Tuning a nanobody against PqqD

The target is coenzyme PQQ synthesis protein D (PqqD) from Microbacteriaceae, a small protein involved in making the cofactor PQQ.

Target sequence: MRVADGVGIEVDGDVVYAAPLPDGPIMVLQGVAALIWTVSAGLERGDVAGVVAERTGADVASIRADIDAFLREMLERGLLVED

Starting nanobody: EVQLVESGGGLVQAGGSLRLSCAASGSVSDILVAGWYRQAPGKQRVVVASILGEALTDYSNSVKGRFTISRDNAKNTVYLQMNSLKPEDTAVYYCWLQTASGGDYWGQGTQVTVSS

Backbone model:
Amino acid sequence: MRVADGVGIEVDGDVVYAAPLPDGPIMVLQGVAALIWTVSAGLERGDVAGVVAERTGADVASIRADIDAFLREMLERGLLVED
Amino acid sequence: EVQLVESGGGLVQAGGSLRLSCAASGSVSDILVAGWYRQAPGKQRVVVASILGEALTDYSNSVKGRFTISRDNAKNTVYLQMNSLKPEDTAVYYCWLQTASGGDYWGQGTQVTVSS
């Protein structure tokens, strides 16, 4: 997973700001959304849930569907792409 | 226009419990993530708990095991159950939510005071 071409990223503390340049709407990612975004960089899509589960103490089977839905939304909005 | 209204704050003894509620008014149909921040006097606002979807939660280390975030999508409401409260939990608690369309919304805050 990587940030799509033409998407601007700014990080301020624990907050991630992502926007399609030049005039796309800014998405503000906070909390667990920012965690998933940060973890996804450099991972294959299928590996993201395992890393998030380890960091949050969650059972991976219980959270995989929510992570897959979040990553699908990021792909559909053109913010992330698969390698 | 989305407005968030927190309730459930107040004064409680150490070891006690409170349940915060955050009701979203207006048309909110694409909630991506919701959560609670808190700000103690003279400190920065920090994340306490967040929830994405129905099961994916994350907590700060200082509240893990004591606080539980949940949401009721039918009521557009987010809850924070706070158990085993400590004086260091004293803060203004802010509800926030983020939409897939890029919206970022905050409540005005509710005071929680934990006495020793």

Residues are numbered sequentially along each chain, without an antibody scheme. The site on the target includes a loop and strand running from Pro25 to Gly31, and helical surfaces bearing Val32, Ala33, Asp66, Phe70 and Arg77. Every structure and outcome here is computed, and nothing is measured. Each candidate is made from the running best and compared with it, beginning with the starting nanobody.

The first candidate carries L56Y and S101G. In the binder's CDR2, Leu56 nestles among target Val32, Ile36, Val52, Ile63 and Ile67; in CDR3, Ser101 grazes target Arg77. Is predicted binding stronger or weaker?

Result: Much weaker, with no reliable pose. Tyrosine may be too bulky for that hydrophobic pocket, though the glycine could contribute.

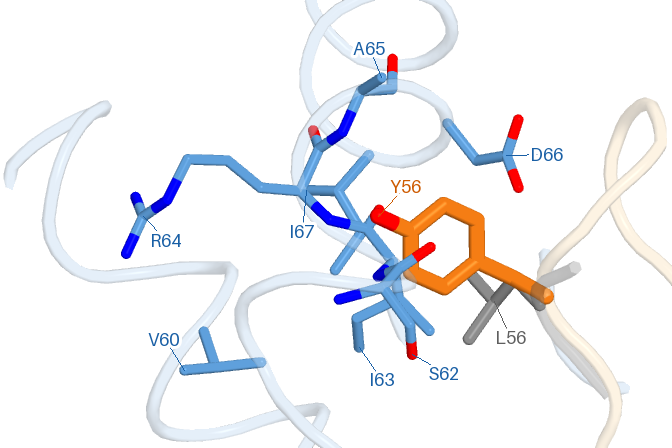
L56Y overlaid on the earlier pose by target Ile63, Asp66 and Ile67, with the old side chain gray, the new one orange and target residues blue. Dashes in these pictures mark polar contacts in a single prediction; only those that persist from model to model count as bonds in the text.

Binder Gly102 brushes target Ile26 and Met27. What is the expected outcome of G102I?

Result: Probably unchanged binding. Isoleucine only skims Ile26, apparently burying little surface.

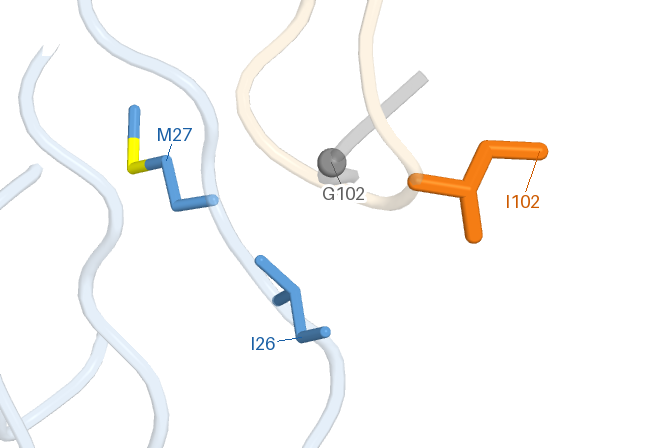
G102I beside target Ile26 and Met27.

Binder Leu32, in CDR1, rests on target Phe70. Suppose we can only afford candidates that improve binding: does L32Q with G102A qualify?

Result: It doesn't; predicted binding is flat. Glutamine grazes target Ala69 and Phe70, and alanine grazes Arg77. The leucine's packing seems dispensable.

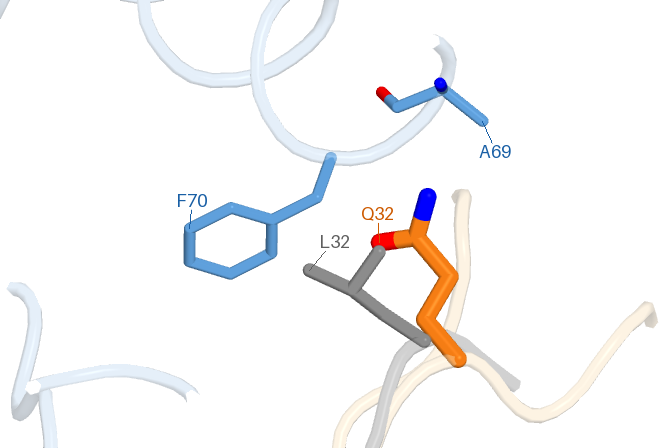
L32Q near target Ala69 and Phe70, with the old binder overlaid on the new pose.

Return to binder Leu56 in its pocket and Ser101 beside target Arg77. With L56H and S101E, stronger or weaker?

Result: Much weaker in the prediction, again without a dependable pose. A rigid, polar ring plausibly suits the pocket poorly, but the glutamate is not cleared of blame.

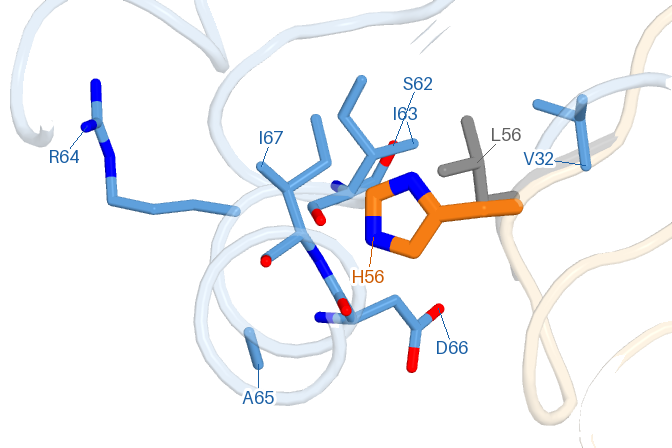
L56H overlaid on the earlier pose near target Val32, Ile63 and Ile67.

What should we expect from L32F, which enlarges the binder side chain lying against target Phe70?

Result: Probably about the same binding. The ring reaches target Met27, Phe70 and Glu73, but binder Trp96 and Gln98 lose packing against target Gly31 and Gln30, perhaps cancelling the gain.

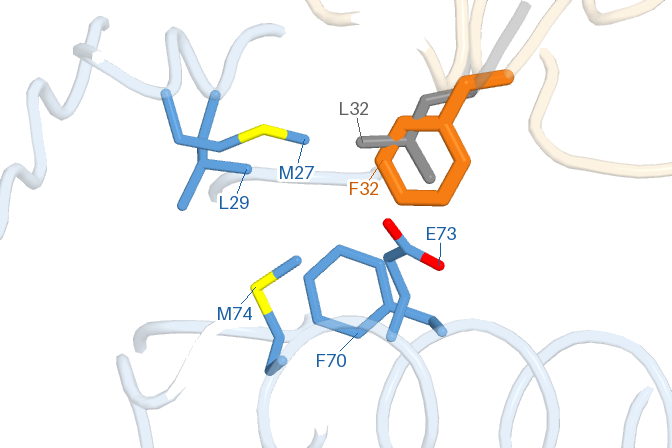
L32F with target Met27, Phe70 and Glu73.

Now pair L56M, at the binder's pocket leucine, with G102I, at the glycine near target Ile26 and Met27. Is this candidate worth paying for?

Result: It is; predicted binding rises, and both replacements enter the running best. Met56 contacts target Val32, Val52, Thr56, Ile63 and Ile67, and its backbone hydrogen-bonds to Asp66. Ile102 now lies against target Pro25, Met27 and Arg77. Since G102I alone was neutral, the flexible methionine seems to matter, alone or in partnership.

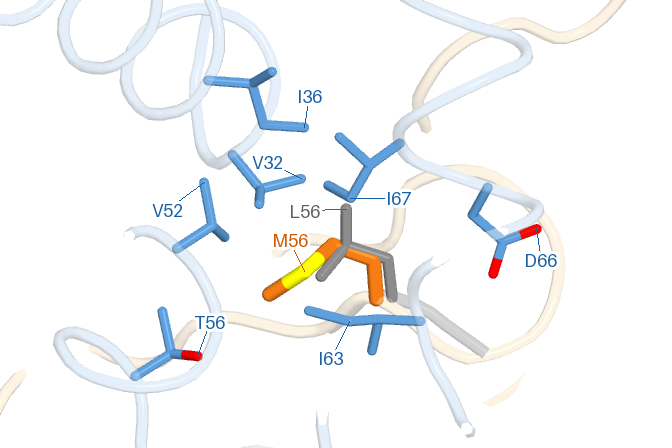
L56M among target Val32, Val52, Thr56, Ile63, Asp66 and Ile67.

Binder Ala55 makes a backbone hydrogen bond to target Asp66, and binder Asp104 now only grazes target Gln30. Do A55R and D104N make binding stronger or weaker?

Result: Stronger, as modelled, and both are carried forward. Arg55 keeps the backbone bond, while Asn104 settles against target Val28. Both make the binder more positive, which may suit this acidic target, but no salt bridge appears and neither can claim the credit.

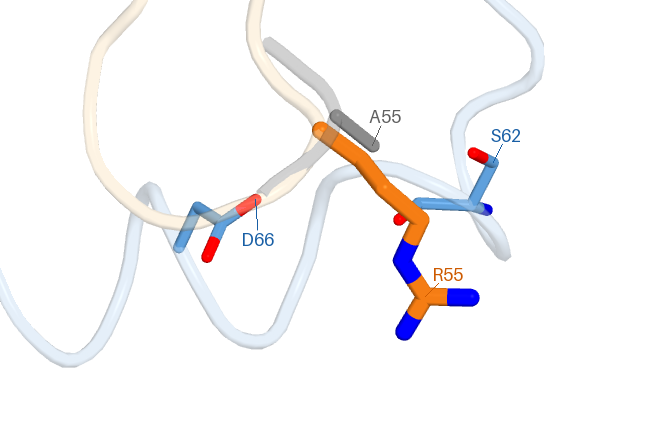
A55R near target Ser62 and Asp66.

Binder Val33 sits against target Ala33, and Ser101 still skims target Arg77. What is the likely outcome of V33N with S101E?

Result: Probably diminished binding. Asn33 trades that packing for a hydrogen bond to the target's Gln30 backbone, Glu101 only grazes Arg77, and binder Leu32 leaves target Phe70. The lost nonpolar contact may be the cost.

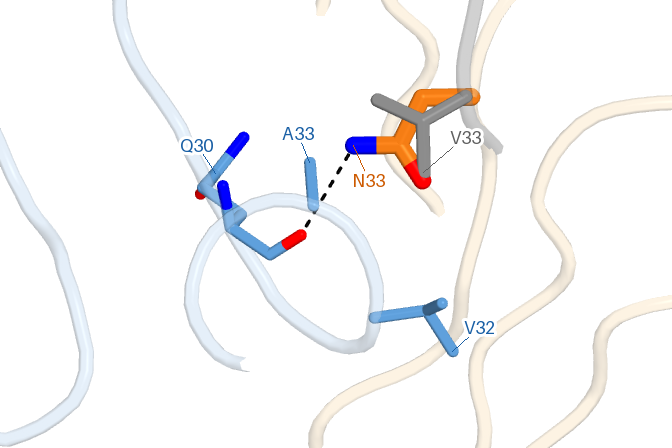
V33N near target Gln30, Val32 and Ala33.

Binder Trp96 leans on target Gln30, and Gln98 lightly touches target Val28. Does W96Y with Q98D earn a place in our budget?

Result: No; predicted binding falls sharply. Tyr96 hydrogen-bonds to the target's Val28 backbone and Asp98 forms a salt bridge with Arg77, but the pose shifts. Binder Ser50 and Arg55 lose their bonds to target Val32 and Asp66, so the new contacts seem to come at CDR2's expense.

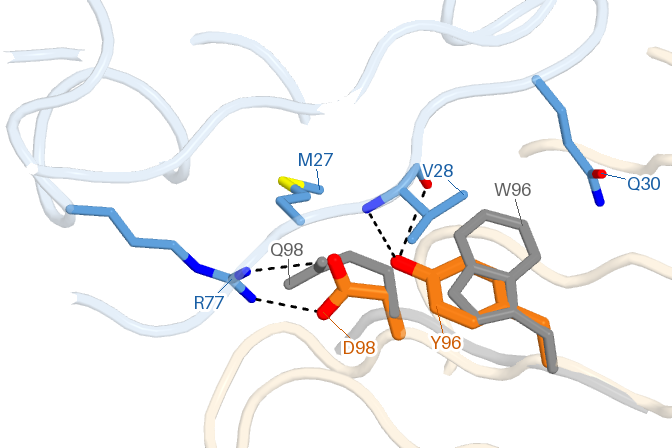
W96Y and Q98D with target Met27, Val28, Gln30 and Arg77, the old binder overlaid on the new pose.

In the binder's CDR2, Gly53 just reaches target Asp66, and Thr57 just reaches target Thr56. With G53D and T57G, stronger or weaker?

Result: Predicted to be far weaker, with no trustworthy pose. Aspartate may repel Asp66, and moving a glycine may reshape the loop.

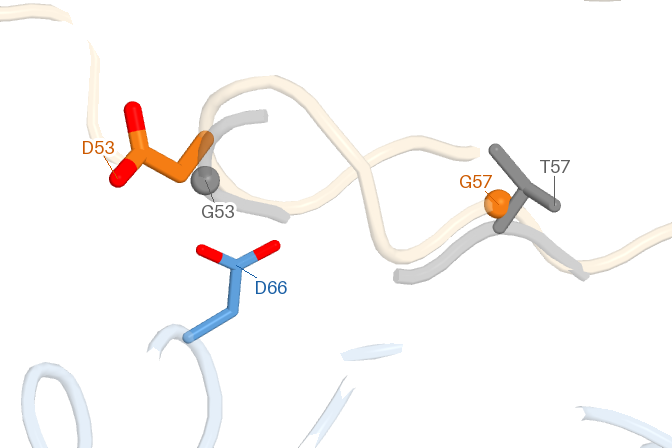
G53D and T57G with target Asp66.

Binder Glu54 bonds through its backbone to target Asp66, while Gln98 skims target Val28. What do we expect of E54K with Q98F?

Result: Probably much poorer binding. Phe98 contacts target Met27, Leu29 and Met74, but Lys54 merely grazes Asp66. Binder Arg55 also loses its bond there, and Tyr37 its bond to target Gln30. Either replacement could be disturbing this network.

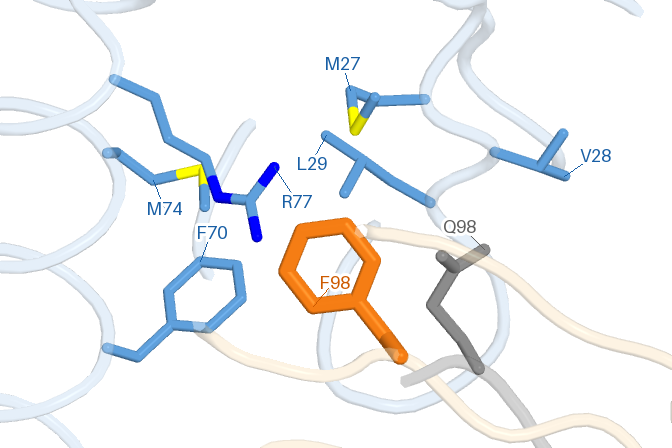
Q98F among target Met27, Leu29 and Met74.

Binder Ile51 makes only glancing contact with target Val32. Would I51V qualify for funding?

Result: It wouldn't; computed binding stays level. Valine makes the same faint contact, so the missing methyl group seems unimportant.

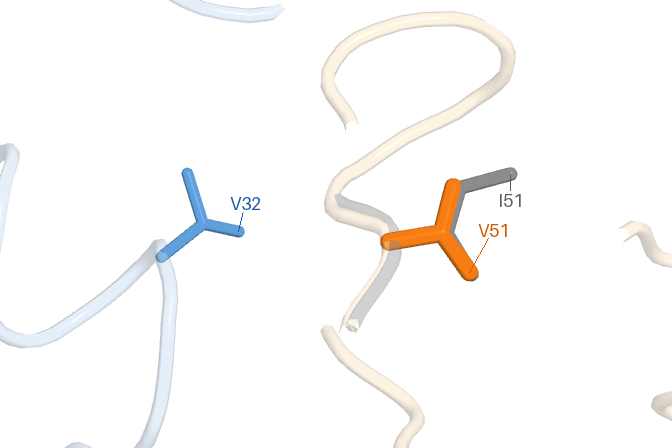
I51V beside target Val32.

Binder Leu52 covers target Ala33, Ile36, Asp66 and Phe70, and Thr57 brushes target Thr56. Are we looking at stronger or weaker binding with L52P and T57V?

Result: Far weaker by prediction, and no convincing pose emerges. Proline likely sacrifices packing and constrains the loop, though the valine is not tested separately.

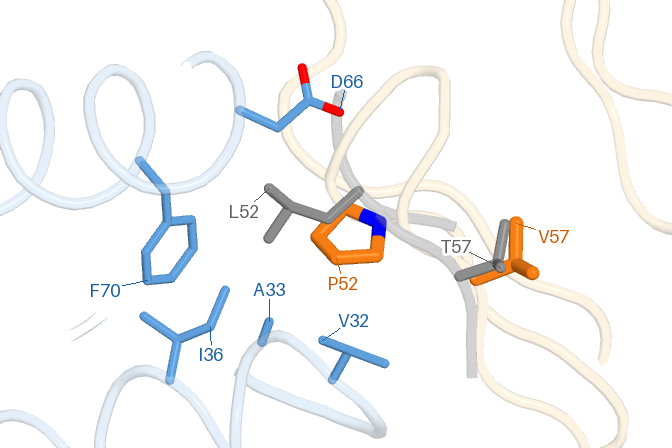
L52P and T57V with target Val32, Ala33, Ile36, Asp66 and Phe70.

Binder Met56 fills the pocket by target Ile63 and Ile67 and bonds to Asp66. What is the expected outcome of M56L?

Result: Probably reduced binding. Leucine packs extensively, even reaching target Ile36, but the backbone bond to Asp66 disappears. This single replacement supports methionine, whose unbranched chain may let the backbone sit better.

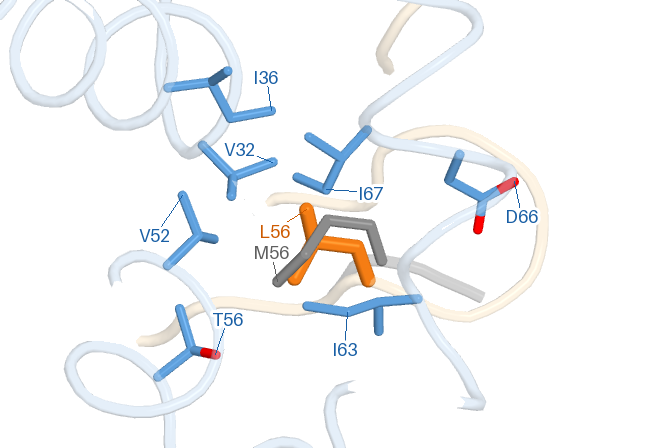
M56L among target Val32, Ile36, Ile63, Asp66 and Ile67.

Binder Gln98 remains in slight contact with target Val28. Does Q98L merit the expense?

Result: It does; predicted binding improves, and Leu98 joins the running best. Leucine rests on target Met27, binder Asn104 hydrogen-bonds to the target backbone at Ile26 and Val28, and binder Trp106 meets Val28. Better seating along this strand apparently outweighs losing binder Leu32's contact with Phe70 and Tyr37's bond to Gln30.

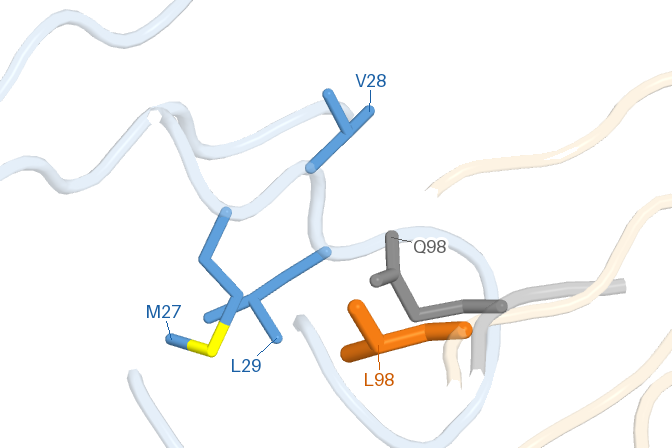
Q98L beside target Met27, Val28 and Leu29.

Neither Asp30 nor Thr99 of the binder touches the target consistently. With D30R and T99S, stronger or weaker?

Result: Neither; the predictions are about equal. Ser99 stays uninvolved and Arg30 forms a salt bridge with target Glu73, perhaps too exposed to water to help.

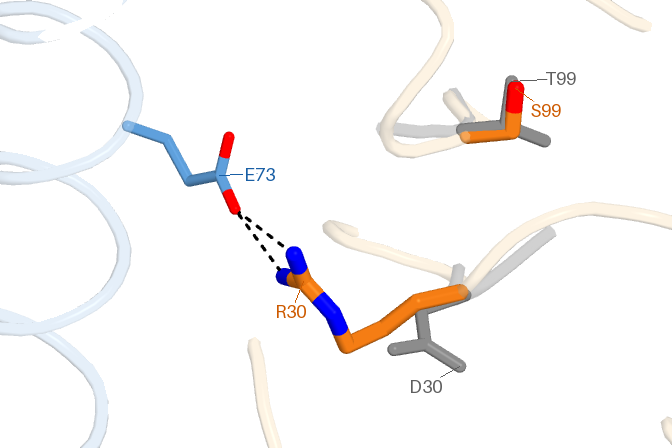
D30R and T99S with target Glu73.

Binder Ala100 makes a backbone hydrogen bond to target Arg77, which Ser101 grazes. What is the forecast for A100S with S101R?

Result: Probably greatly diminished binding. Both new residues bond to Arg77 through their backbones, but binder Leu52 and Met56 lose contact with target Ala33 and Thr56. Neighboring positive charges may unsettle the fit.

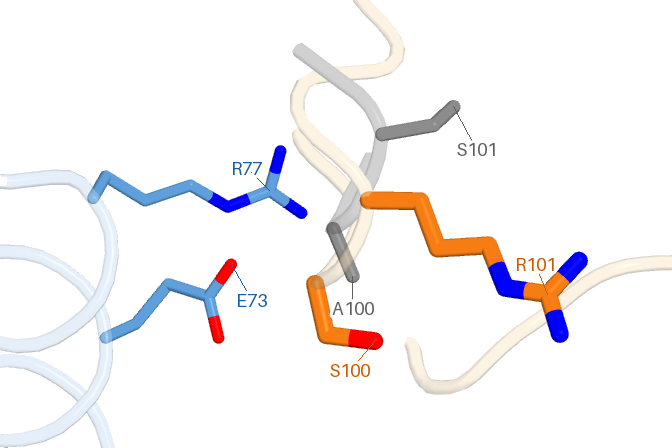
A100S and S101R near target Glu73 and Arg77.

Take S101R alone, replacing the binder serine that skims target Arg77. Does it make the budget?

Result: No; predicted binding drops steeply. Arg101 gains a backbone bond to target Glu73 but presses against the like-charged Arg77, and binder Arg55 and Met56 lose their bonds to Asp66. The arginine is enough to do the damage, probably through repulsion.

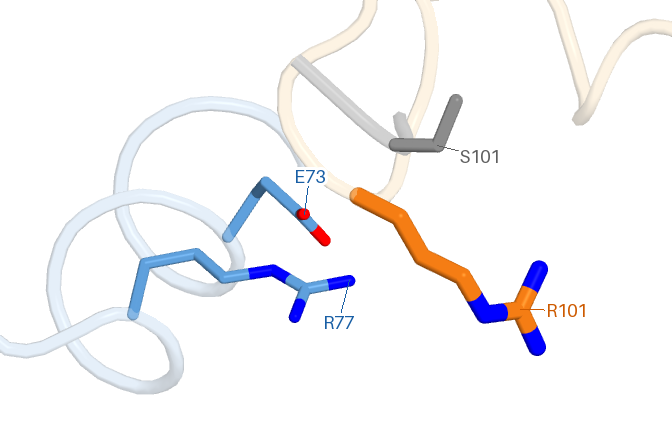
S101R near target Glu73 and Arg77.

The overall best carries A55R, L56M, Q98L, G102I and D104N. It is predicted to bind far better than the start, with a confidently modelled interface.

Final nanobody: EVQLVESGGGLVQAGGSLRLSCAASGSVSDILVAGWYRQAPGKQRVVVASILGERMTDYSNSVKGRFTISRDNAKNTVYLQMNSLKPEDTAVYYCWLLTASIGNYWGQGTQVTVSS

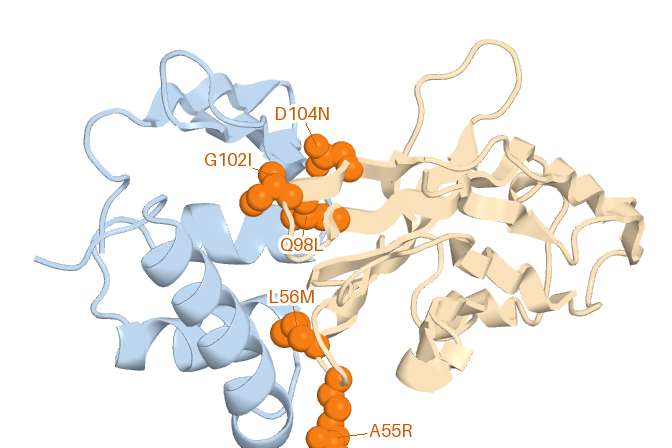
The whole final complex, target pale blue and binder pale orange, with side chains that differ from the start as orange spheres.

What does this target want? On the helices, the predictions favor a flexible hydrophobic side chain at binder position 56, with methionine ahead of leucine. They favor keeping binder Leu52 and Val33 against target Ala33, Ser50 bonded to the Val32 backbone, and the backbone of binder residues 54 to 56 bonded to Asp66. Along target Pro25 to Val28, they favor leucine at binder position 98, accompanied by Ile102 and Asn104, with Ala100's backbone holding target Arg77. Binder positions 30, 32, 51 and 99 tolerate the replacements tried.

The predictions argue against arginine at binder position 101 and, less firmly because the replacements came in pairs, against rings at 56, proline at 52 and aspartate at 53. Above all, they disfavor new contacts that cost CDR2 its hold on target Asp66.